Client: The target is a phage/plasmid replication protein of the II/X family from Gammaproteobacteria, and the chain shown may be just one of its domains. The site poses a mixed chemical problem: greasy patches lie beside charged side chains of both signs, with exposed backbone between them. A nanobody must bury oil, pair charge and satisfy polar backbone all at once. The structures and the binding outcomes we discuss are all computed; none is measured. Both chains are numbered sequentially from their first residue.

Target sequence: ELELYNDSKIKQLLRDAYSTMTPKGNISYAKADRLFRFYMTLCDRGYQELKAHSSKATLHRNMRDLMAIGFSKADLQNLSEGERMPLAQVLNFSVA

Starting nanobody: EVQLVESGGGLVQAGGSLRLSCVASGIAISKLSLAWYRQPPGNERDWVATIIKENLIYADSVKGRFTVSRDNAKNTLYLQMNSLEPEDTATYYCWDLGRDIWGQGTLVTVSS

Co-folded model of the target and the binder:
Amino acid sequence: ELELYNDSKIKQLLRDAYSTMTPKGNISYAKADRLFRFYMTLCDRGYQELKAHSSKATLHRNMRDLMAIGFSKADLQNLSEGERMPLAQVLNFSVA
Amino acid sequence: EVQLVESGGGLVQAGGSLRLSCVASGIAISKLSLAWYRQPPGNERDWVATIIKENLIYADSVKGRFTVSRDNAKNTLYLQMNSLEPEDTATYYCWDLGRDIWGQGTLVTVSS
Repeated sequence: ELELYNDSKIKQLLRDAYSTMTPKGNISYAKADRLFRFYMTLCDRGYQELKAHSSKATLHRNMRDLMAIGFSKADLQNLSEGERMPLAQVLNFSVA
Repeated sequence: EVQLVESGGGLVQAGGSLRLSCVASGIAISKLSLAWYRQPPGNERDWVATIIKENLIYADSVKGRFTVSRDNAKNTLYLQMNSLEPEDTATYYCWDLGRDIWGQGTLVTVSS
């Protein structure tokens, strides 16, 4: 459905942004996949619930990393339980 | 092993332009996801722009004024800043998203 399609697009965007090369030359998606789980938890539980149960340092880093791919800080902080970010707001790419 | 070095900062009058450079070493810049951040004096770092593969994303506060580009032959990421305002005064940093590596920063001061 549309929400599952959008989640797949967000997961792929995170993998594009946060992939690294392992010492053996393989591609690692470990950081990207951890950030995607954080994003899904944020959407499922809302920002205030997650803030109450996360360390300040971990929350700050994960929010920073989501904002770097186009998430608005205000929109992330205003998410209620069960909400999803519209894909168009996440994919704010400049063309000119 | 990957290093990022910013340069090109300086003093510029409001309305002016400046181009910042971020030179990568240790890996081809075409394989990096990179962002520009800035830290105004006495404030926290603010996101400016990100490049992921061929996709460019800008903060609303800089859209239409700032442009990111790459020169793969020079292994360099650029930030072209036009129509500068005093609020753009900050130390500008280049950041490797995947490796969490930052450059040392380059200071931009915009006078009115």

What does the starting design do at the interface?

Consultant: In the model, three binder loops and some framework share the work. In CDR1, S33 hydrogen-bonds to the target's backbone at D16 and A17. In CDR2, the T50 side chain does the same at A68, I52 rests against D16, A17 and I69, K53 forms a salt bridge with D16, and I57 meets I69 and F93. In CDR3, W95 covers R64 and A68, L97 sits against Y18, and D100 pairs its charge with R64.

Client: Step one is T50S, at the start of CDR2. For this variant, which way does binding to the target move?

Consultant: Upward: binding is predicted to improve, so S50 joins the incumbent. The side chain keeps its hydrogen bond to the target's A68 backbone. Elsewhere, W47 gains contact with M67, L97 reaches A68, and Y37 hydrogen-bonds to the R64 backbone, while L56 gives up its backbone pairing with S94. Serine keeps the hydroxyl with less bulk, which may let the neighbors settle closer.

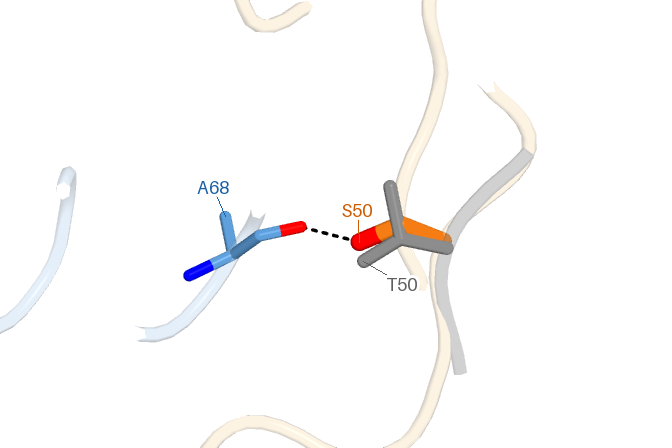
T50S in close-up beside the target's A68, with the old side chain gray, the new one orange and the target blue. The close-ups each come from a single predicted structure, whose polar contacts are dashed; the description keeps to bonds found in a majority of the models.

Client: The next step pairs I57L in CDR2 with R99M in CDR3. Does the pair weaken or strengthen binding?

Consultant: Weakens, by prediction, and the incumbent stands. I57 had lain against the target's I69 and F93, while R99 only skirted T20 and M21. The model places neither replacement reliably, so the contacts don't explain the drop, and the two mutations can't be told apart.

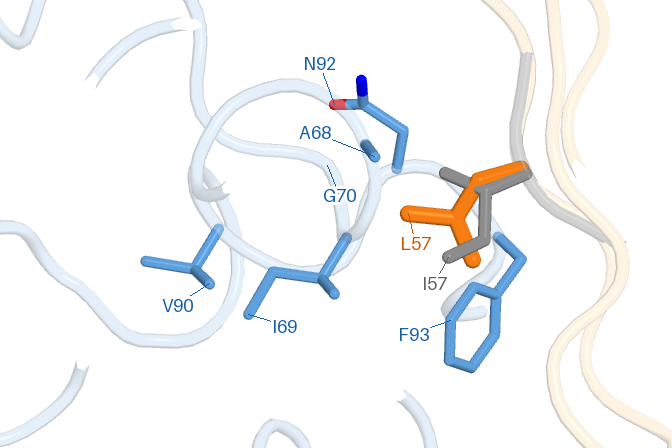
I57L laid onto the earlier design's pose, near the target's I69 and F93.

Client: Now G98L alone, in CDR3. Is binding diminished in this variant?

Consultant: Yes, and by a large margin in the prediction; G98 stays. The glycine sits lightly near the target's A17, Y18, T20 and K31. With leucine there, the model no longer settles on a trustworthy arrangement. A plausible inference is that this spot has little room for a long side chain.

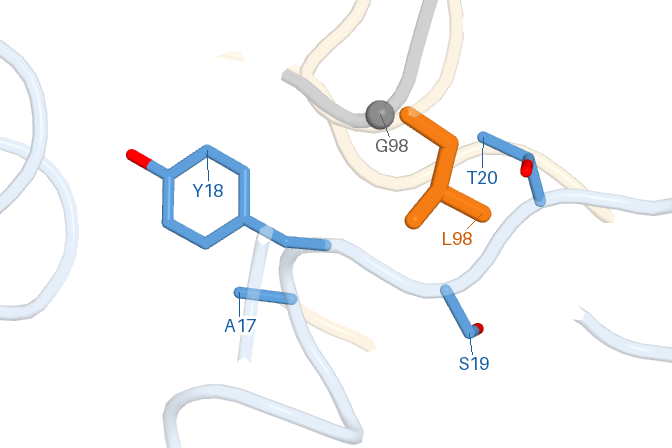
G98L laid onto the earlier design's pose, near the target's A17, Y18, S19 and T20.

Client: Next come I57M and G98T together. Which direction does binding take?

Consultant: No directional change is predicted, so neither mutation is carried forward. M57 keeps the contact that I57 makes with the target's I69 and F93. T98 adds side-chain hydrogen bonds to the backbone of A17 and S19 and touches T20, and L56 regains its backbone pairing with S94 and meets A96. Why these additions bring no predicted gain is not clear from the contacts.

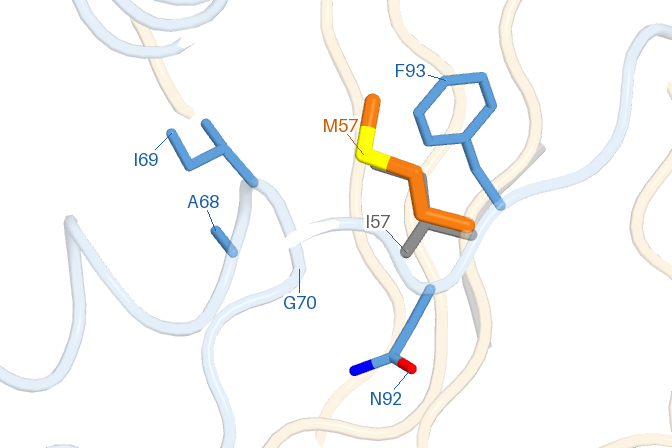
I57M in close-up, near the target's I69 and F93.

Client: L56I is a subtle change of shape in CDR2. Does it weaken or strengthen binding?

Consultant: Neither; predicted binding holds steady, and L56 remains. In the incumbent, this leucine only grazes the target's F93, and isoleucine has no lasting contact at all. With so little resting on the side chain in this pose, a neutral result is unsurprising.

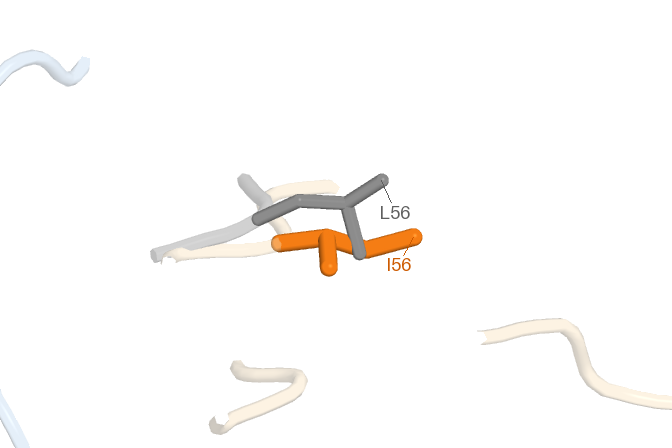
L56I in close-up, where no target residue is close enough to be drawn.

Client: What about I52N, also in CDR2? Is binding diminished?

Consultant: Yes, the model expects a severe loss, and I52 is kept. The isoleucine nestles against the target's D16, A17 and I69. Asparagine is left without a dependable placement. The likely reason is polarity: an amide is a poor substitute for a greasy side chain against A17 and I69.

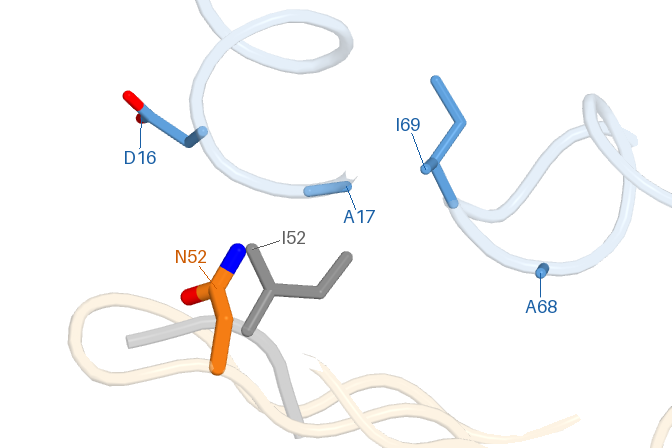
I52N laid onto the earlier design's pose, near the target's D16, A17 and I69.

Client: In CDR3, consider D100P. Which way does binding go?

Consultant: Downward: binding is predicted to deteriorate, and D100 stays. The aspartate's salt bridge with the target's R64 disappears, and proline finds no stable partner. The damage spreads: Y37 loses its hydrogen bond to the R64 backbone, W95 leaves R64, and L97 leaves A68. Proline offers neither charge nor any polar side-chain group, which probably suits this spot badly.

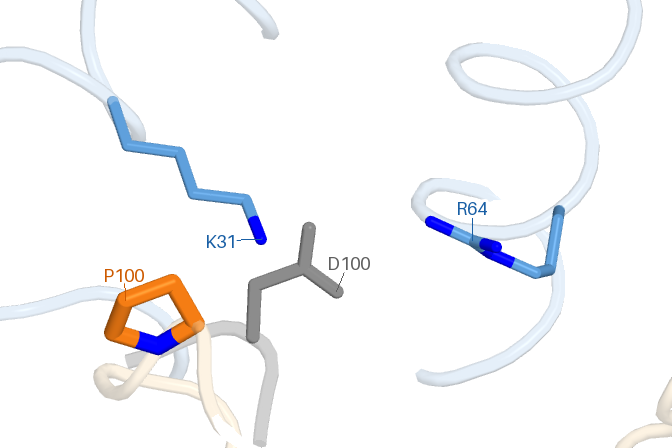
D100P in close-up, near the target's K31 and R64.

Client: The following step combines N55G in CDR2 with R99S in CDR3. Does it weaken or strengthen binding?

Consultant: It weakens binding heavily in the prediction, so both original residues remain. That is puzzling, because N55 merely brushes the target's F93 and R99 is marginal near T20 and M21. Neither new residue is placed with confidence. The contacts offer no explanation, and the blame can't be divided.

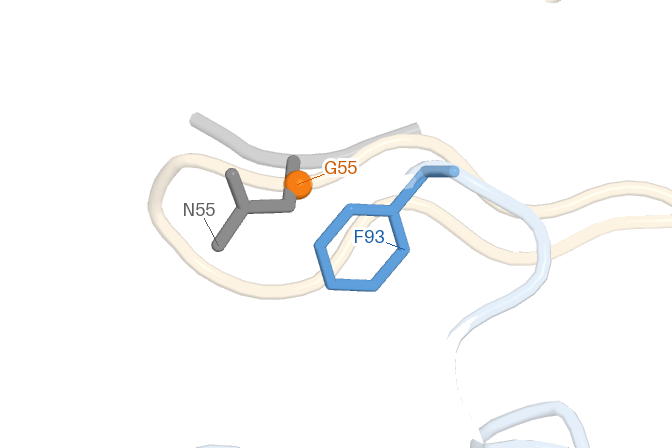
N55G laid onto the earlier design's pose, near the target's F93.

Client: Back to position 100, with D100Y. Is binding diminished?

Consultant: Yes, diminished according to the model, and the incumbent is unchanged. The aspartate's salt bridge with the target's R64 has no reliable successor, since the tyrosine's position is uncertain. A bulky aromatic ring is a poor match for a small acid, which may be why it fares badly here.

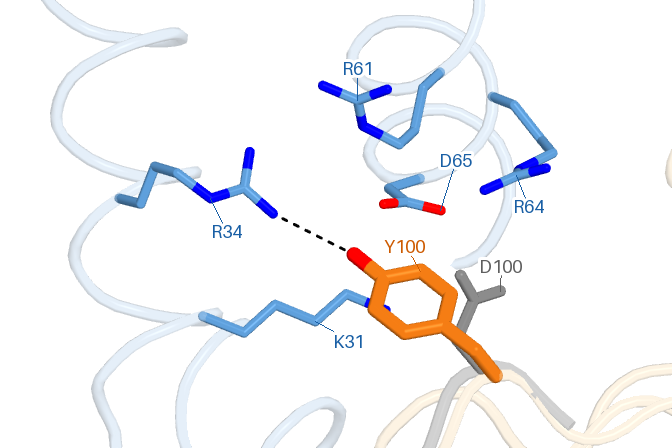
D100Y in close-up, near the target's K31, R61, R64 and D65.

Client: Now a larger pair: L56Y in CDR2 and L97W in CDR3. What is the direction of change?

Consultant: None to speak of; predicted binding stays level, and neither mutation is adopted. The binder does shift on the target, though. W97 gives up Y18 and K31, keeps A68, and takes on R64 plus a side-chain hydrogen bond to D65. Y56 pairs through its backbone with A96. W47 gains I69 and a hydrogen bond to the A68 backbone but loses M67, and I52 lets go of D16. The gains and losses may simply offset each other.

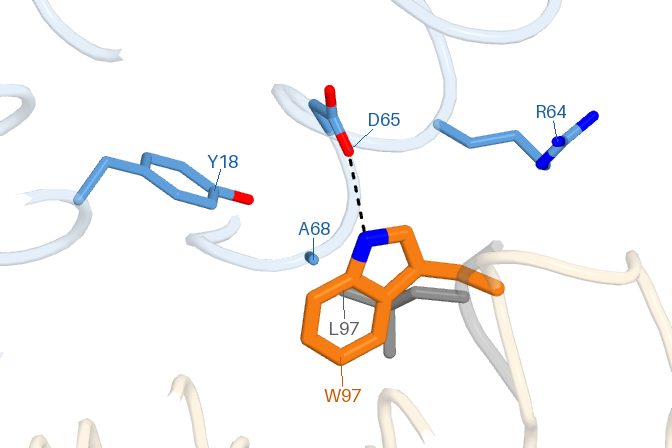
L97W in its new pose with the old binder laid on top, near the target's Y18, R64, D65 and A68.

Client: D100N removes the charge but little else. Does it weaken or strengthen binding?

Consultant: Neither, as far as the prediction can tell, and D100 is retained. The salt bridge with the target's R64 is gone, and N100 only hovers near K31 and R64. Asparagine matches aspartate closely in size and stays polar, so those features may matter here at least as much as the charge.

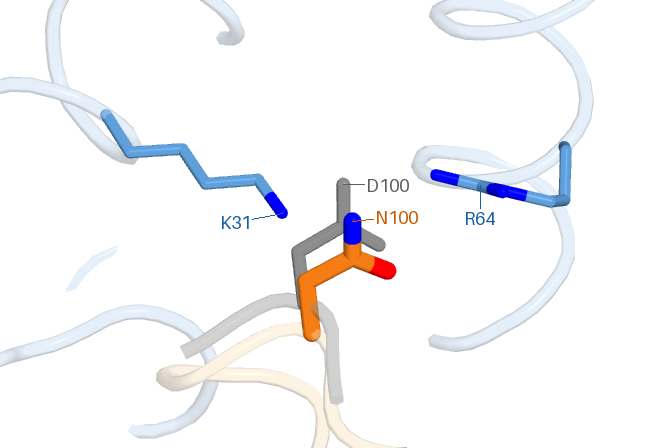
D100N in close-up, near the target's K31 and R64.

Client: Next, S50W in CDR2 together with D100E in CDR3. Is binding diminished?

Consultant: Yes, greatly, in the model's estimate; S50 and D100 both stay. S50 hydrogen-bonds to the target's A68 backbone and D100 pairs with R64, but neither replacement has a believable position. Tryptophan is far bulkier than serine, so it is a natural suspect, though this step can't separate it from the glutamate.

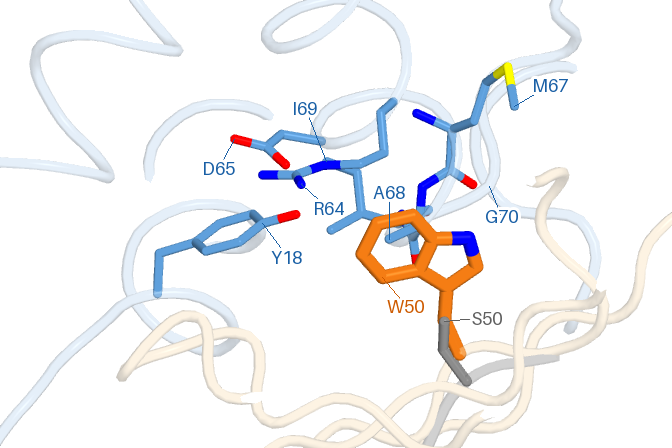
S50W laid onto the earlier design's pose, near the target's R64, M67, A68 and I69.

Client: Then S50T, which restores the starting residue, with G98K in CDR3. Which way does binding move?

Consultant: Steeply downward in the prediction, so the incumbent holds. The model is unsure where either residue goes. Threonine can serve at position 50, as the starting design shows, so suspicion leans toward lysine: it is long, and its positive charge would sit near the target's K31. That remains an inference, because the pair is never split.

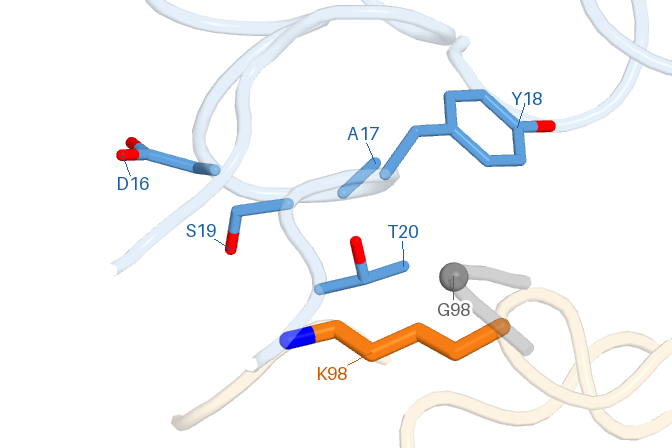
G98K in close-up, near the target's A17, Y18, S19 and T20.

Client: S50F tests an aromatic at position 50 by itself. Does it weaken or strengthen binding?

Consultant: It weakens binding drastically, by prediction, and S50 stays. Serine's hydrogen bond to the target's A68 backbone has no replacement, and the model can't seat the phenylalanine convincingly. The ring is much larger than serine and has no hydrogen-bonding group, and either fault could be responsible.

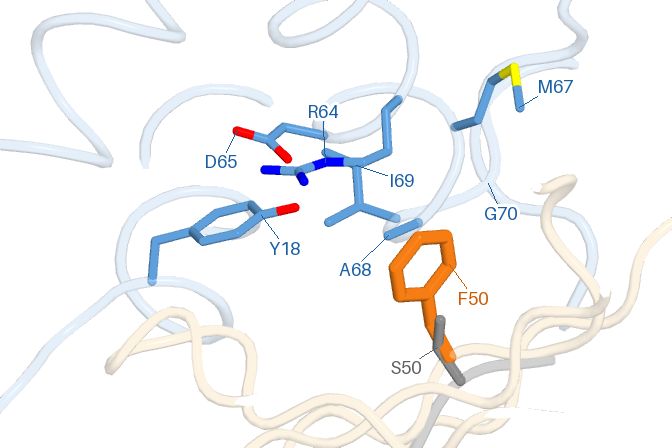
S50F laid onto the earlier design's pose, near the target's M67, A68 and I69.

Client: Now N55M in CDR2 with G98P in CDR3. Is binding diminished?

Consultant: No; it is predicted to be enhanced, and both mutations enter the incumbent. N55 had only skimmed the target's F93, whereas M55 lies against L13 and F93. P98 fits against Y18 and T20, where glycine made only slight contact. E54 also gains a backbone pairing with A96. Added greasy surface probably helps, but the shares of the two mutations are unknown.

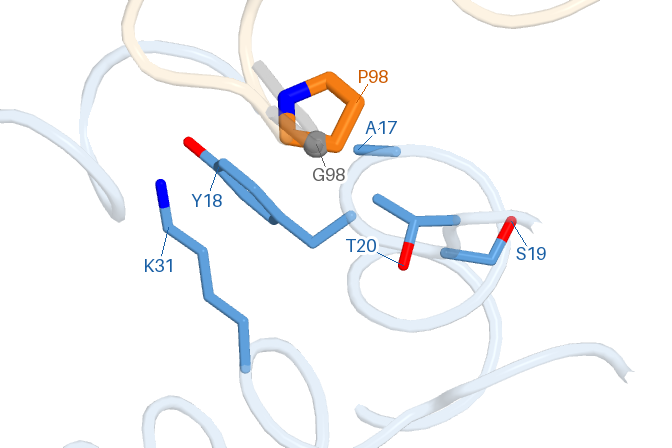
G98P in close-up, near the target's Y18, S19 and T20.

Client: With those in place, I57F is next in CDR2. What is the direction of change?

Consultant: Upward: the model expects better binding, and F57 is carried forward. I57 now leans on the target's I69 alone, while F57 turns to L13 and F93. An aromatic ring beside the target's own phenylalanine is a reasonable source of the gain.

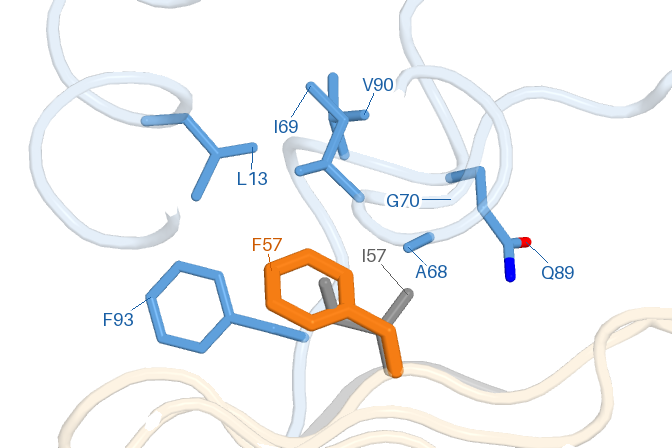
I57F in close-up, near the target's L13, I69 and F93.

Client: The next step joins F57W with W95N, the second in CDR3. Does the pair weaken or strengthen binding?

Consultant: Strengthens, according to the prediction, and both are kept. W57 holds L13 and F93, adds I69 and G70, and hydrogen-bonds through its side chain to the backbone of I69 and V90. N95 makes no lasting contact where W95 had covered R64 and D65. R99 gains T20, but Y37 loses its hydrogen bond to the R64 backbone, E44 its salt bridge with the target's K73, and W47 its touch on G70. Tryptophan's larger, partly polar ring suits this mixed surface, though W95N's share is unresolved.

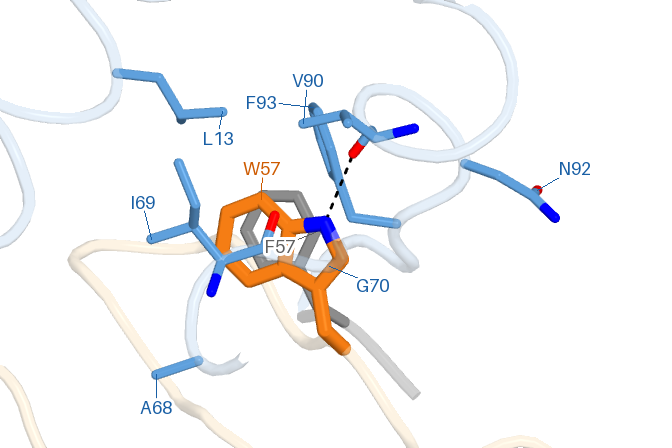
F57W in close-up, near the target's L13, I69, G70, V90 and F93.

Client: L56S returns to the middle of CDR2. Is binding diminished?

Consultant: Yes, the prediction has it diminished, so L56 stays. In the current pose, L56 pairs through its backbone with the target's S94 and also covers S94 and A96 with its side chain. S56 keeps the pairing but loses the coverage, so the missing greasy surface is the likely cause.

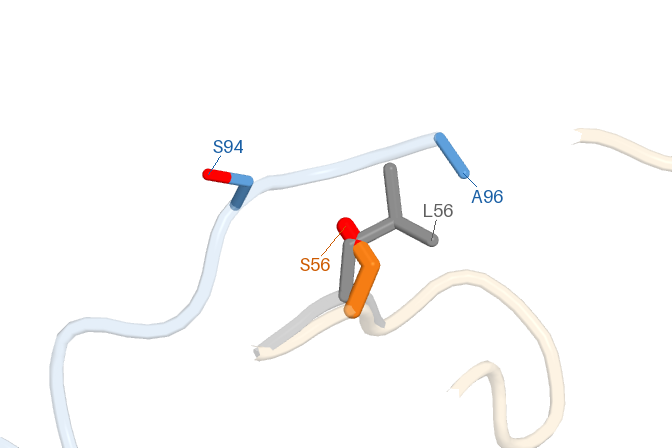
L56S in close-up, near the target's S94 and A96.

Client: Which design comes out on top, then?

Consultant: The incumbent from the F57W and W95N step. It differs from the start by T50S, N55M, I57W, W95N and G98P, and its predicted binding is far better than the starting design's.

Best design: EVQLVESGGGLVQAGGSLRLSCVASGIAISKLSLAWYRQPPGNERDWVASIIKEMLWYADSVKGRFTVSRDNAKNTLYLQMNSLEPEDTATYYCNDLPRDIWGQGTLVTVSS

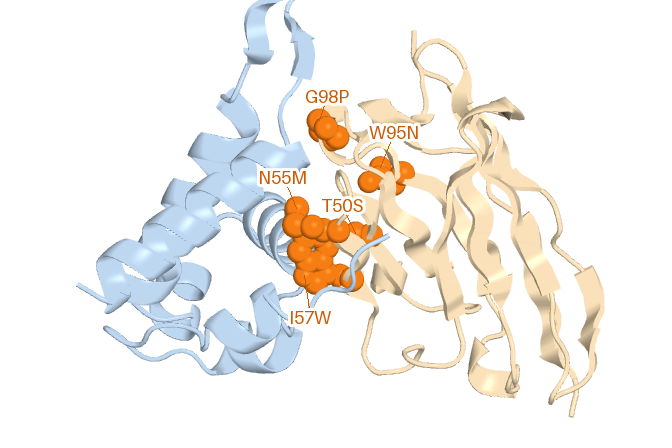
The whole complex, target pale blue and binder pale orange, with the side chains that differ from the start as orange spheres.

Client: What does this target want from a binder?

Consultant: The predictions favor a CDR2 that does most of the gripping. Position 50 wants a small hydroxyl residue for the A68 backbone: serine beats threonine, and phenylalanine is ruled out far more firmly than tryptophan, which is tried only alongside D100E. Position 52 wants a greasy side chain against A17 and I69, not asparagine. Position 57 rewards aromatics near L13 and F93, with tryptophan's gain shared with W95N. Methionine at 55 looks useful, but it arrives with G98P. Leucine at 56 earns its place once it covers S94 and A96; isoleucine is neutral in an earlier pose, and serine costs binding.

In CDR3, position 98 favors something compact. Leucine fails there, lysine fails in company, and proline succeeds in company. Position 100 accepts aspartate or asparagine but not proline or tyrosine, so the salt bridge with R64 seems helpful rather than essential. L97 bridges Y18 and A68, though tryptophan is tolerated in a shifted pose alongside L56Y. Position 99 stays unresolved, since its mutations always come with others. S33, near A17, and K53, paired with D16, are never varied, so keeping them is prudent rather than proven.